The target is an RNase H family protein from Roseburia faecis, possibly a single domain of it.

Target sequence: MDVNIYTITSAKSPKSHVAMVIYTLETQTSKGPADVTREEQVEATANEAALLAVIKALEHIKAPCTLHIYTESRFVASGIGWMDGWKENGWKTVKGREVKHKDLWQQLDGLLQEHEVHIHCQEEHSFRKWMQTEVERKRGKRYV

Starting nanobody sequence: EVQLVESGGGLVQAGGSLRLSCVASGITSFGFLSAWYRQPPGNERDWVATILADLTNYADSVKGRFTVSRDNAKNTLYLQMNSLEPEDTATYYCWDNFLQIWGQGTLVTVSS

Folding the sequences together gives this model.
Amino acid sequence: MDVNIYTITSAKSPKSHVAMVIYTLETQTSKGPADVTREEQVEATANEAALLAVIKALEHIKAPCTLHIYTESRFVASGIGWMDGWKENGWKTVKGREVKHKDLWQQLDGLLQEHEVHIHCQEEHSFRKWMQTEVERKRGKRYV
Amino acid sequence: EVQLVESGGGLVQAGGSLRLSCVASGITSFGFLSAWYRQPPGNERDWVATILADLTNYADSVKGRFTVSRDNAKNTLYLQMNSLEPEDTATYYCWDNFLQIWGQGTLVTVSS
Repeated sequence: MDVNIYTITSAKSPKSHVAMVIYTLETQTSKGPADVTREEQVEATANEAALLAVIKALEHIKAPCTLHIYTESRFVASGIGWMDGWKENGWKTVKGREVKHKDLWQQLDGLLQEHEVHIHCQEEHSFRKWMQTEVERKRGKRYV
Repeated sequence: EVQLVESGGGLVQAGGSLRLSCVASGITSFGFLSAWYRQPPGNERDWVATILADLTNYADSVKGRFTVSRDNAKNTLYLQMNSLEPEDTATYYCWDNFLQIWGQGTLVTVSS
């Protein structure tokens, strides 16, 4: 079964702050595409929020699928590509330092195990413009 | 032959509750995507609720009143219907994308 996972976040800062993550799960049916979207608040850095958006989406998937994961984050896309090397090296970089955000990467690794995964970074998709508008709309609002 | 069998319909007063069940016959399980539809008397079949993975979505007319769920151990899809209104009167159908089939339907009648 093929599942598209579209993710975005309002987070921009390298410092931890309150931000929004948005993710959409989409699959094709005999009656056209079906999708569900969730918006969740996180307190995170920009890189952590981007990882959390993918993690939170995957937590909903309980059976093996072919996943097409769309992210705006080069950090997430590159890290997924490097994960096999990190796992073989005990979650250390080539310089022997612990991989940043190791706990989140380990969570993501566990969630990806049973799936065939295809990563798409900064690629166009059906939800991209809507998601970009939605995170800009949410970022500009202050609710007290 | 695989069949979906709805149950739990009946006559209920407005403000009441019902729980519909949909069971897959044989050695099958519900797939990633399942839904409930309803057909009011003399009208077309309308979408009610969807469960995609463990995420749910609802028609505006039932949001906050209806809850769709799936029990994988029992191969059962549920629709919990609360605060029922006369306009909820319909034959309710379950559908599963993996099985590509409809159930036969269960009638819900809500009286004033």

The site spans target strands bearing Leu25, Asp35, Val36 and Arg38, a helix bearing His60, and loops that include Met1, Ile61 and Thr29 to Lys31. The binder's CDR2 lies against the strands and His60, CDR3 meets the Thr29 loop, and CDR1 reaches Met1 and Thr29. Residues are numbered sequentially along each chain, not by an antibody scheme. All structures and binding outcomes here are computed predictions, with no experimental measurement behind them.

## Design 1: N57K

Binder Asn57, in CDR2, only grazes target Asp35 and Val36. With N57K, the nanobody is predicted to bind more tightly and becomes the current lead. Lys57 forms a salt bridge with Asp35, hydrogen bonds to its backbone and rests against Val36, suggesting that both length and positive charge help.

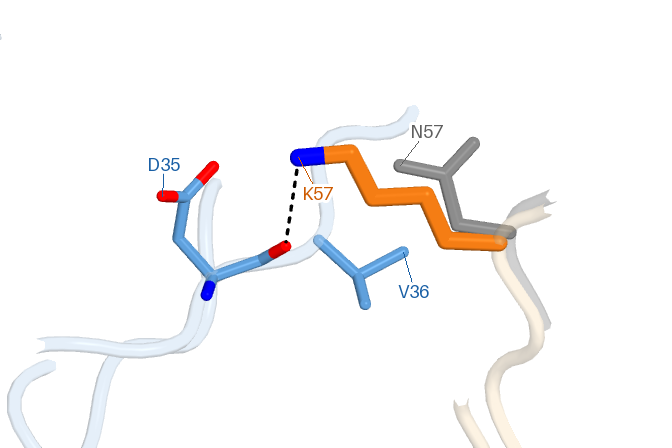
N57K beside target Asp35 and Val36, with the old side chain gray, the new one orange and target residues blue. The close-ups each come from a single predicted structure, whose polar contacts are dashed; the text follows the consensus of the predictions, so the two can differ.

## Design 2: K57S

K57S puts a short hydroxyl side chain in place of the lysine paired with target Asp35. Predicted binding is weaker, so Lys57 stays. The complex cannot be modelled reliably, but serine, like asparagine, probably lacks the reach and charge to engage Asp35.

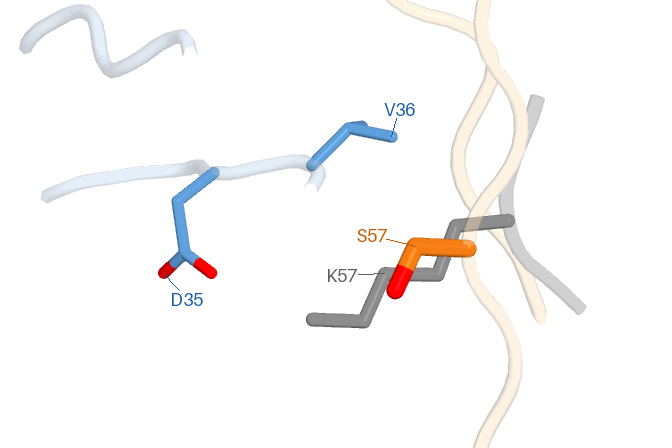
K57S with target Asp35 and Val36.

## Design 3: D54Y/L55N/Q100G

In CDR2, binder Asp54 hydrogen bonds to target His60, and binder Leu55 sits among target Leu25, Val36, Arg38 and His60. In CDR3, Gln100 hydrogen bonds to target Ser30. D54Y/L55N/Q100G is predicted to bind far more weakly than the current lead. Its placement is uncertain, and any of the edits could be responsible.

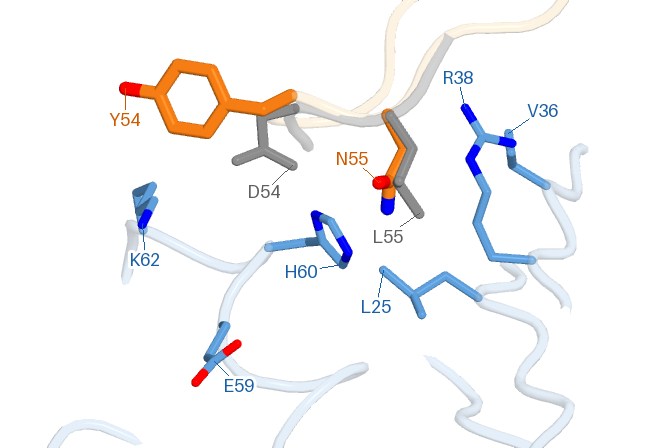
L55N and D54Y, overlaid on the earlier pose, with target Leu25, Val36, Arg38 and His60.

## Design 4: F32L/S34V/F98K

Binder Phe32, in CDR1, contacts target Met1, Val3, Ile61 and Cys65, while Ser34 in CDR1 and Phe98 in CDR3 make no lasting contact. F32L/S34V/F98K tightens predicted binding, and all three edits are carried forward. Leu32 retains only Met1, Val34 and Lys98 remain off the interface, and binder Leu33 loses target Ala34. These contacts do not explain the gain, and no single edit can be credited.

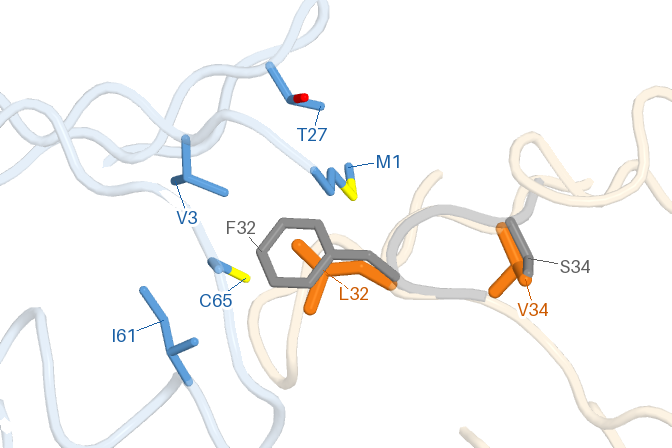
F32L and S34V near target Met1, Val3, Ile61 and Cys65.

## Design 5: L55G

L55G removes the binder side chain lying among target Leu25, Val36, Arg38 and His60. The design is predicted to bind far more weakly than the current lead, with no dependable binding geometry. Glycine probably leaves a largely nonpolar patch uncovered and may also loosen CDR2.

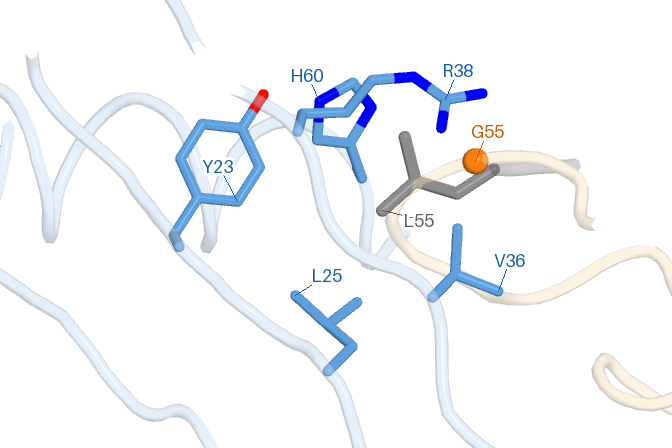
L55G, overlaid on the earlier pose, with target Leu25, Val36, Arg38 and His60.

## Design 6: N97T

N97T places a branched side chain in CDR3, where binder Asn97 touches target Thr29. Relative to the current lead, predicted binding weakens. Thr97 contacts target Met1 instead, and although binder Trp95 picks up Thr29, binder Gln100 loses its hydrogen bond to target Ser30. CDR3 may sit less well against this loop.

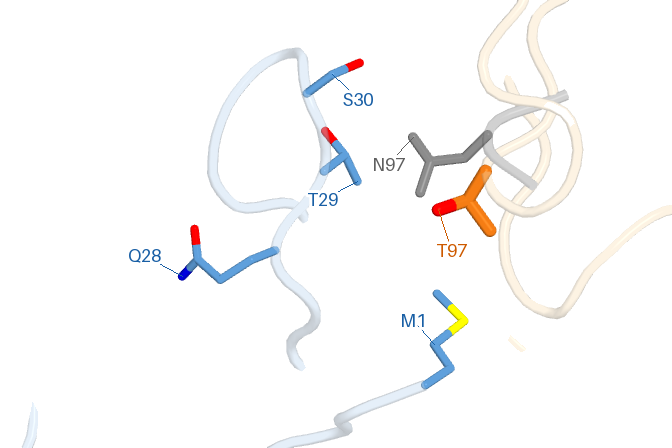
N97T with target Met1, Gln28, Thr29 and Ser30.

## Design 7: A53T

Binder Ala53, in CDR2, rests against target His60 and Ile61. Enlarged by A53T, the design is predicted to bind more weakly, and alanine is retained. Thr53 keeps both contacts and adds a hydrogen bond to the His60 backbone, while binder Thr56 loses one to target Arg38. The added bulk may displace CDR2 enough to outweigh the new bond.

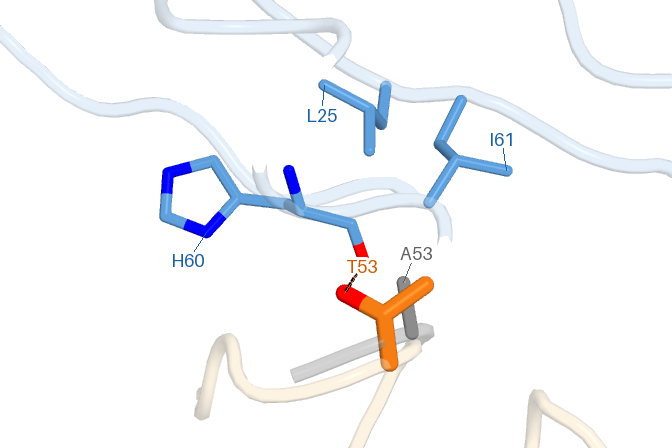
A53T beside target Leu25, His60 and Ile61.

## Design 8: L33H/L55M/N97R

L33H/L55M/N97R alters every CDR. Binder Leu33 touches target Thr27 and Thr29, binder Leu55 covers the patch around target Leu25, and binder Asn97 meets Thr29. The combination is predicted to bind more weakly than the current lead.

His33 hydrogen bonds to Thr27, Met55 extends to target Tyr23 and Thr37, and Arg97 bonds to the backbone of target Gln28. However, binder Thr56 and Gln100 lose hydrogen bonds to target Arg38 and Ser30, respectively. The broader contact may come at the expense of fit.

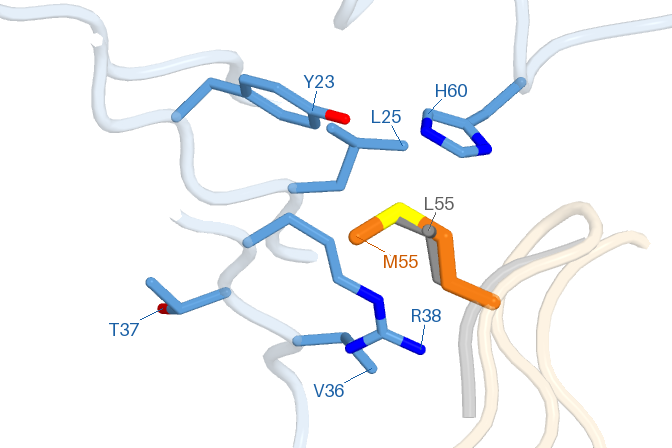
L55M among target Tyr23, Leu25, Val36, Thr37, Arg38 and His60.

## Design 9: D54Y

D54Y, now alone, replaces the binder aspartate that hydrogen bonds to target His60. Predicted binding falls far below that of the current lead, and no reliable pose emerges. An aromatic ring probably cannot reproduce the compact carboxylate's interaction, so this edit could suffice to explain design 3.

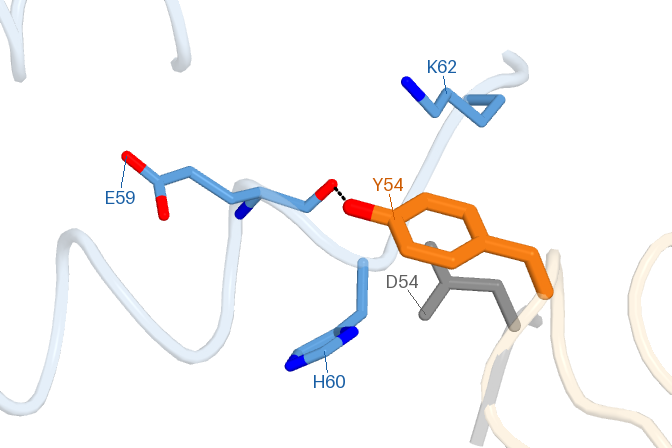
D54Y near target Glu59, His60 and Lys62.

## Design 10: D54L

D54L exchanges the same partner of target His60 for a nonpolar residue nearer its size. This design is predicted to bind far more weakly, leaving Asp54 in place. Its contacts cannot be assigned, but the leucine and tyrosine results together suggest a need for aspartate's hydrogen bonding or charge.

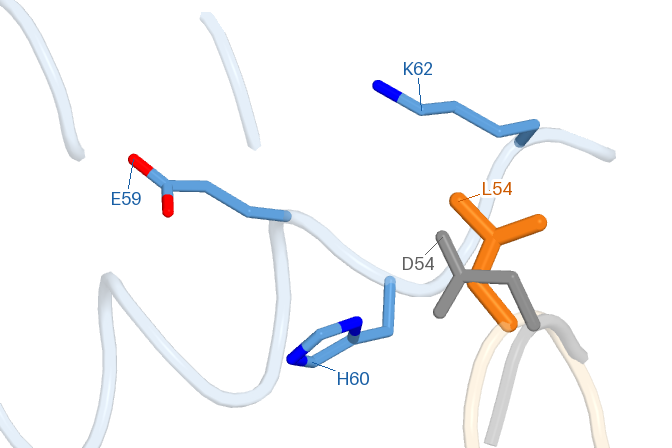
D54L near target Glu59, His60 and Lys62.

## Design 11: N97Y

N97Y introduces an aromatic ring where binder Asn97 meets target Thr29. The result is weaker predicted binding than the current lead's. Tyr97 keeps Thr29, reaches target Met1 and hydrogen bonds to the backbone of target Gln28. As in the threonine and arginine designs, binder Gln100 loses its bond to target Ser30, a plausible shared cost.

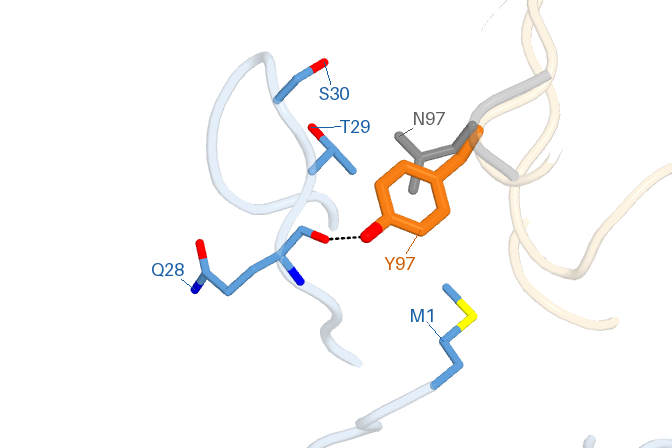
N97Y with target Met1, Gln28, Thr29 and Ser30.

## Design 12: F30L

F30L shrinks binder Phe30, a CDR1 residue without persistent target contact. The design is predicted to bind more tightly and becomes the current lead. Leu30 also stays off the target, while binder Asn97 gains a hydrogen bond to the backbone of target Gln28 and binder Thr56 loses one to target Arg38. This exchange offers no clear explanation, though an indirect effect on loop shape is possible.

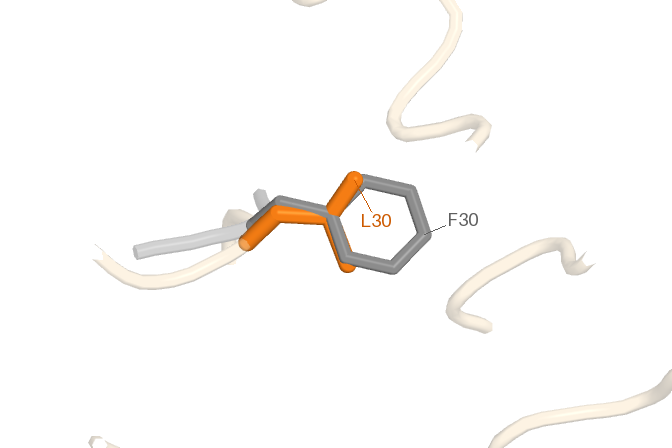
F30L, with no target residue near enough to show.

## Design 13: L32F/L33Y/L55V

Binder Leu32 touches target Met1, binder Leu33 touches target Thr27, and binder Leu55 spans target Leu25, Val36, Arg38 and His60. After L32F/L33Y/L55V, predicted binding is far weaker than for the current lead. Phe32 regains target Val3 and Ile61, and Tyr33 meets target Thr29 and Ala34, but Val55 no longer reaches Leu25. That gap is a plausible cause given L55G, although the edits are not separated here.

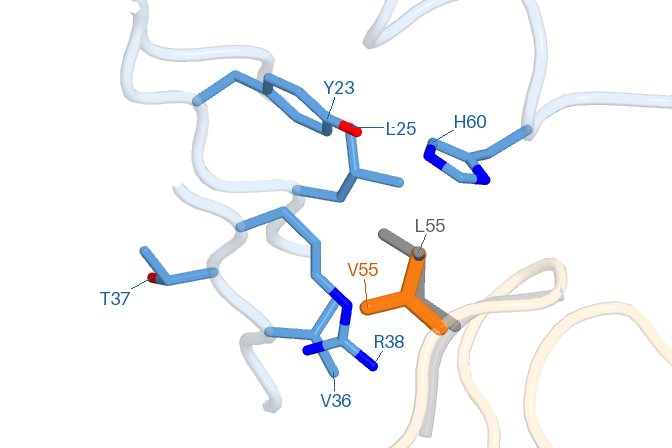
L55V with target Leu25, Val36, Arg38 and His60.

## Design 14: Q100D

Q100D puts a negative charge where binder Gln100 hydrogen bonds to target Ser30. Predicted binding tightens, making this the current lead. Asp100 keeps the Ser30 bond and adds a salt bridge to target Lys31, the likely source of the gain. Elsewhere, binder Thr56 recovers its bond to target Arg38, while binder Asn97 loses its bond to target Gln28.

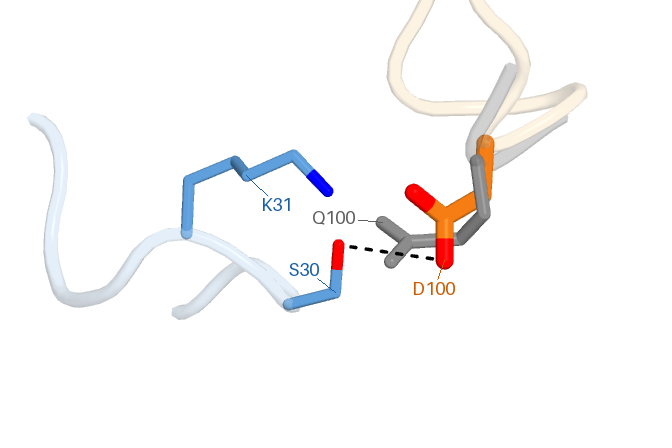
Q100D beside target Ser30 and Lys31.

## Design 15: L33P

Binder Leu33 now only brushes target Met1, Thr27, Thr29 and Ala34. With L33P, the nanobody is predicted to bind more weakly, so leucine stays. Pro33 settles against Thr27 and Thr29, which does not account for the decline. Proline may instead constrain the CDR1 backbone unfavorably.

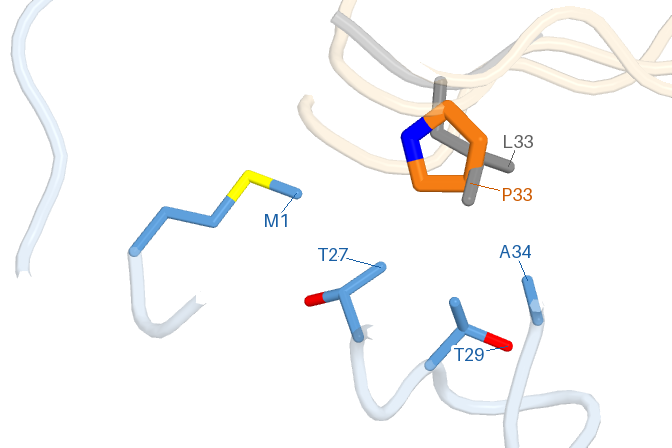
L33P with target Met1, Thr27, Thr29 and Ala34.

## Design 16: L52N/A53G/D54Y

L52N/A53G/D54Y changes consecutive CDR2 residues. Binder Leu52 lies against target Leu25 and Val36, while binder Ala53 and Asp54 both engage target His60. The design is predicted to bind far more weakly than the current lead and cannot be placed with confidence. D54Y is very damaging alone, so the effects of the other edits remain unknown.

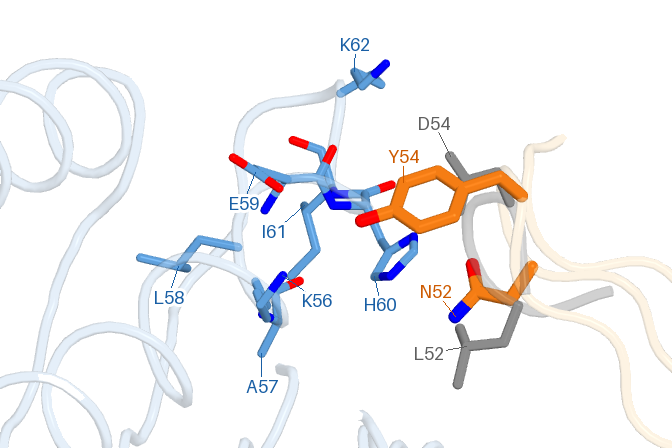
L52N and D54Y, overlaid on the earlier pose, with target Lys56 through Lys62.

## Design 17: L32I/L33F/D100S

Binder Leu32 contacts target Met1, binder Leu33 makes only glancing contacts, and binder Asp100 engages target Ser30 and Lys31. L32I/L33F/D100S weakens predicted binding and is not kept. Ile32 retains Met1, and Phe33 spreads over target Thr27, Thr29, Pro33 and Ala34, but Ser100 holds no stable contact. Losing the aspartate's interactions may outweigh the extra packing.

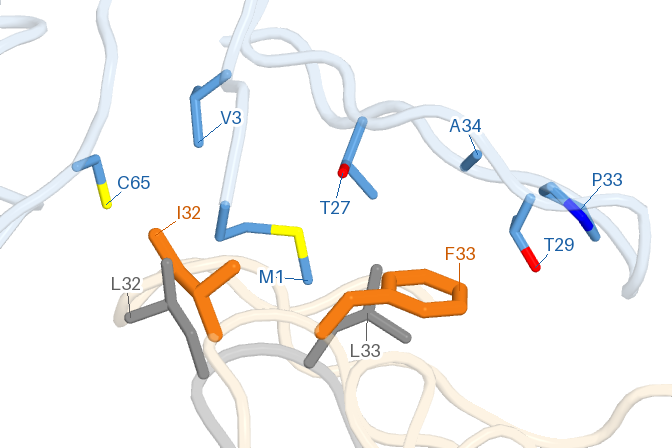
L33F and L32I with target Met1, Thr27, Thr29, Pro33 and Ala34.

## Design 18: A53I

A53I places a larger nonpolar side chain where binder Ala53 meets target His60 and Ile61. This design is predicted to bind far more weakly than the current lead. Ile53 touches target Met1 and Ile61 but loses His60. Together with the milder decline for threonine, this suggests that space here is limited.

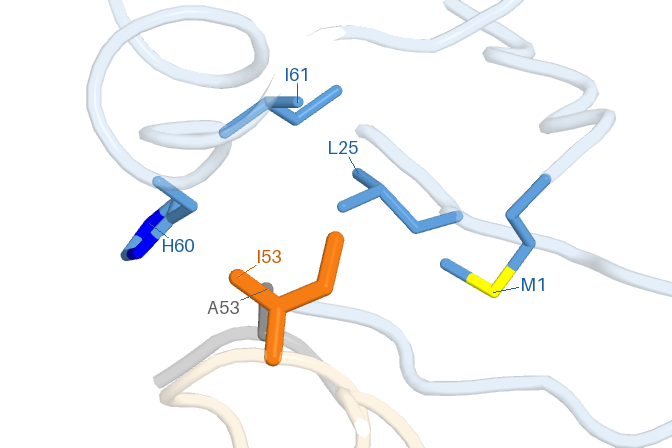
A53I with target Met1, Leu25, His60 and Ile61.

## The final design and the target's preferences

Design 14 is the best overall. It carries F30L/F32L/S34V/N57K/F98K/Q100D, has a confidently modelled interface and is predicted to bind far more tightly than the starting nanobody.

Final sequence: EVQLVESGGGLVQAGGSLRLSCVASGITSLGLLVAWYRQPPGNERDWVATILADLTKYADSVKGRFTVSRDNAKNTLYLQMNSLEPEDTATYYCWDNKLDIWGQGTLVTVSS

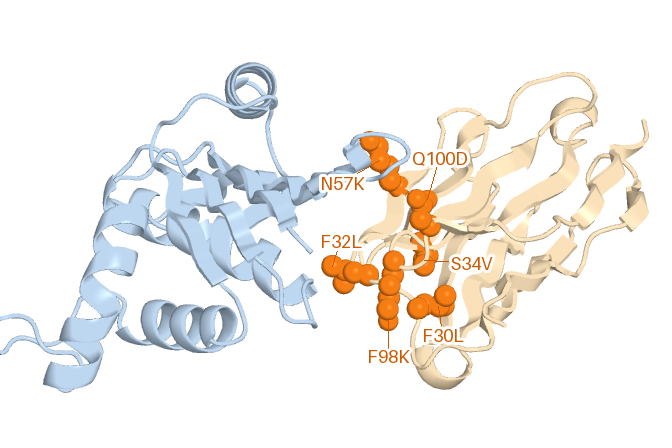
The final complex, with the target pale blue, the binder pale orange and side chains that differ from the start as orange spheres.

The predictions favor an interface centered on CDR2, with a small Ala53 and an acidic Asp54 against target His60, and Leu55 covering target Leu25 and Val36. Binder Leu52 shares that patch and binder Thr56 bonds to target Arg38, though neither is tested alone. Complementary charges add to this core, with binder Lys57 facing target Asp35 and binder Asp100 facing target Ser30 and Lys31. Binder Asn97 is preferred beside target Thr29, on a loop also contacted by the unedited binder Trp95 and Trp102. Leucine is favored over phenylalanine at binder position 30, for unclear reasons, while F32L/S34V/F98K is supported only as a set.

In the binder, the predictions argue against enlarging Ala53, making position 54 aromatic or nonpolar, shortening Leu55 or Lys57, and placing proline at position 33. Added contacts often accompany weaker predicted binding here, so preserving the CDR2 fit and pairing the target's charges appear more useful than covering more surface.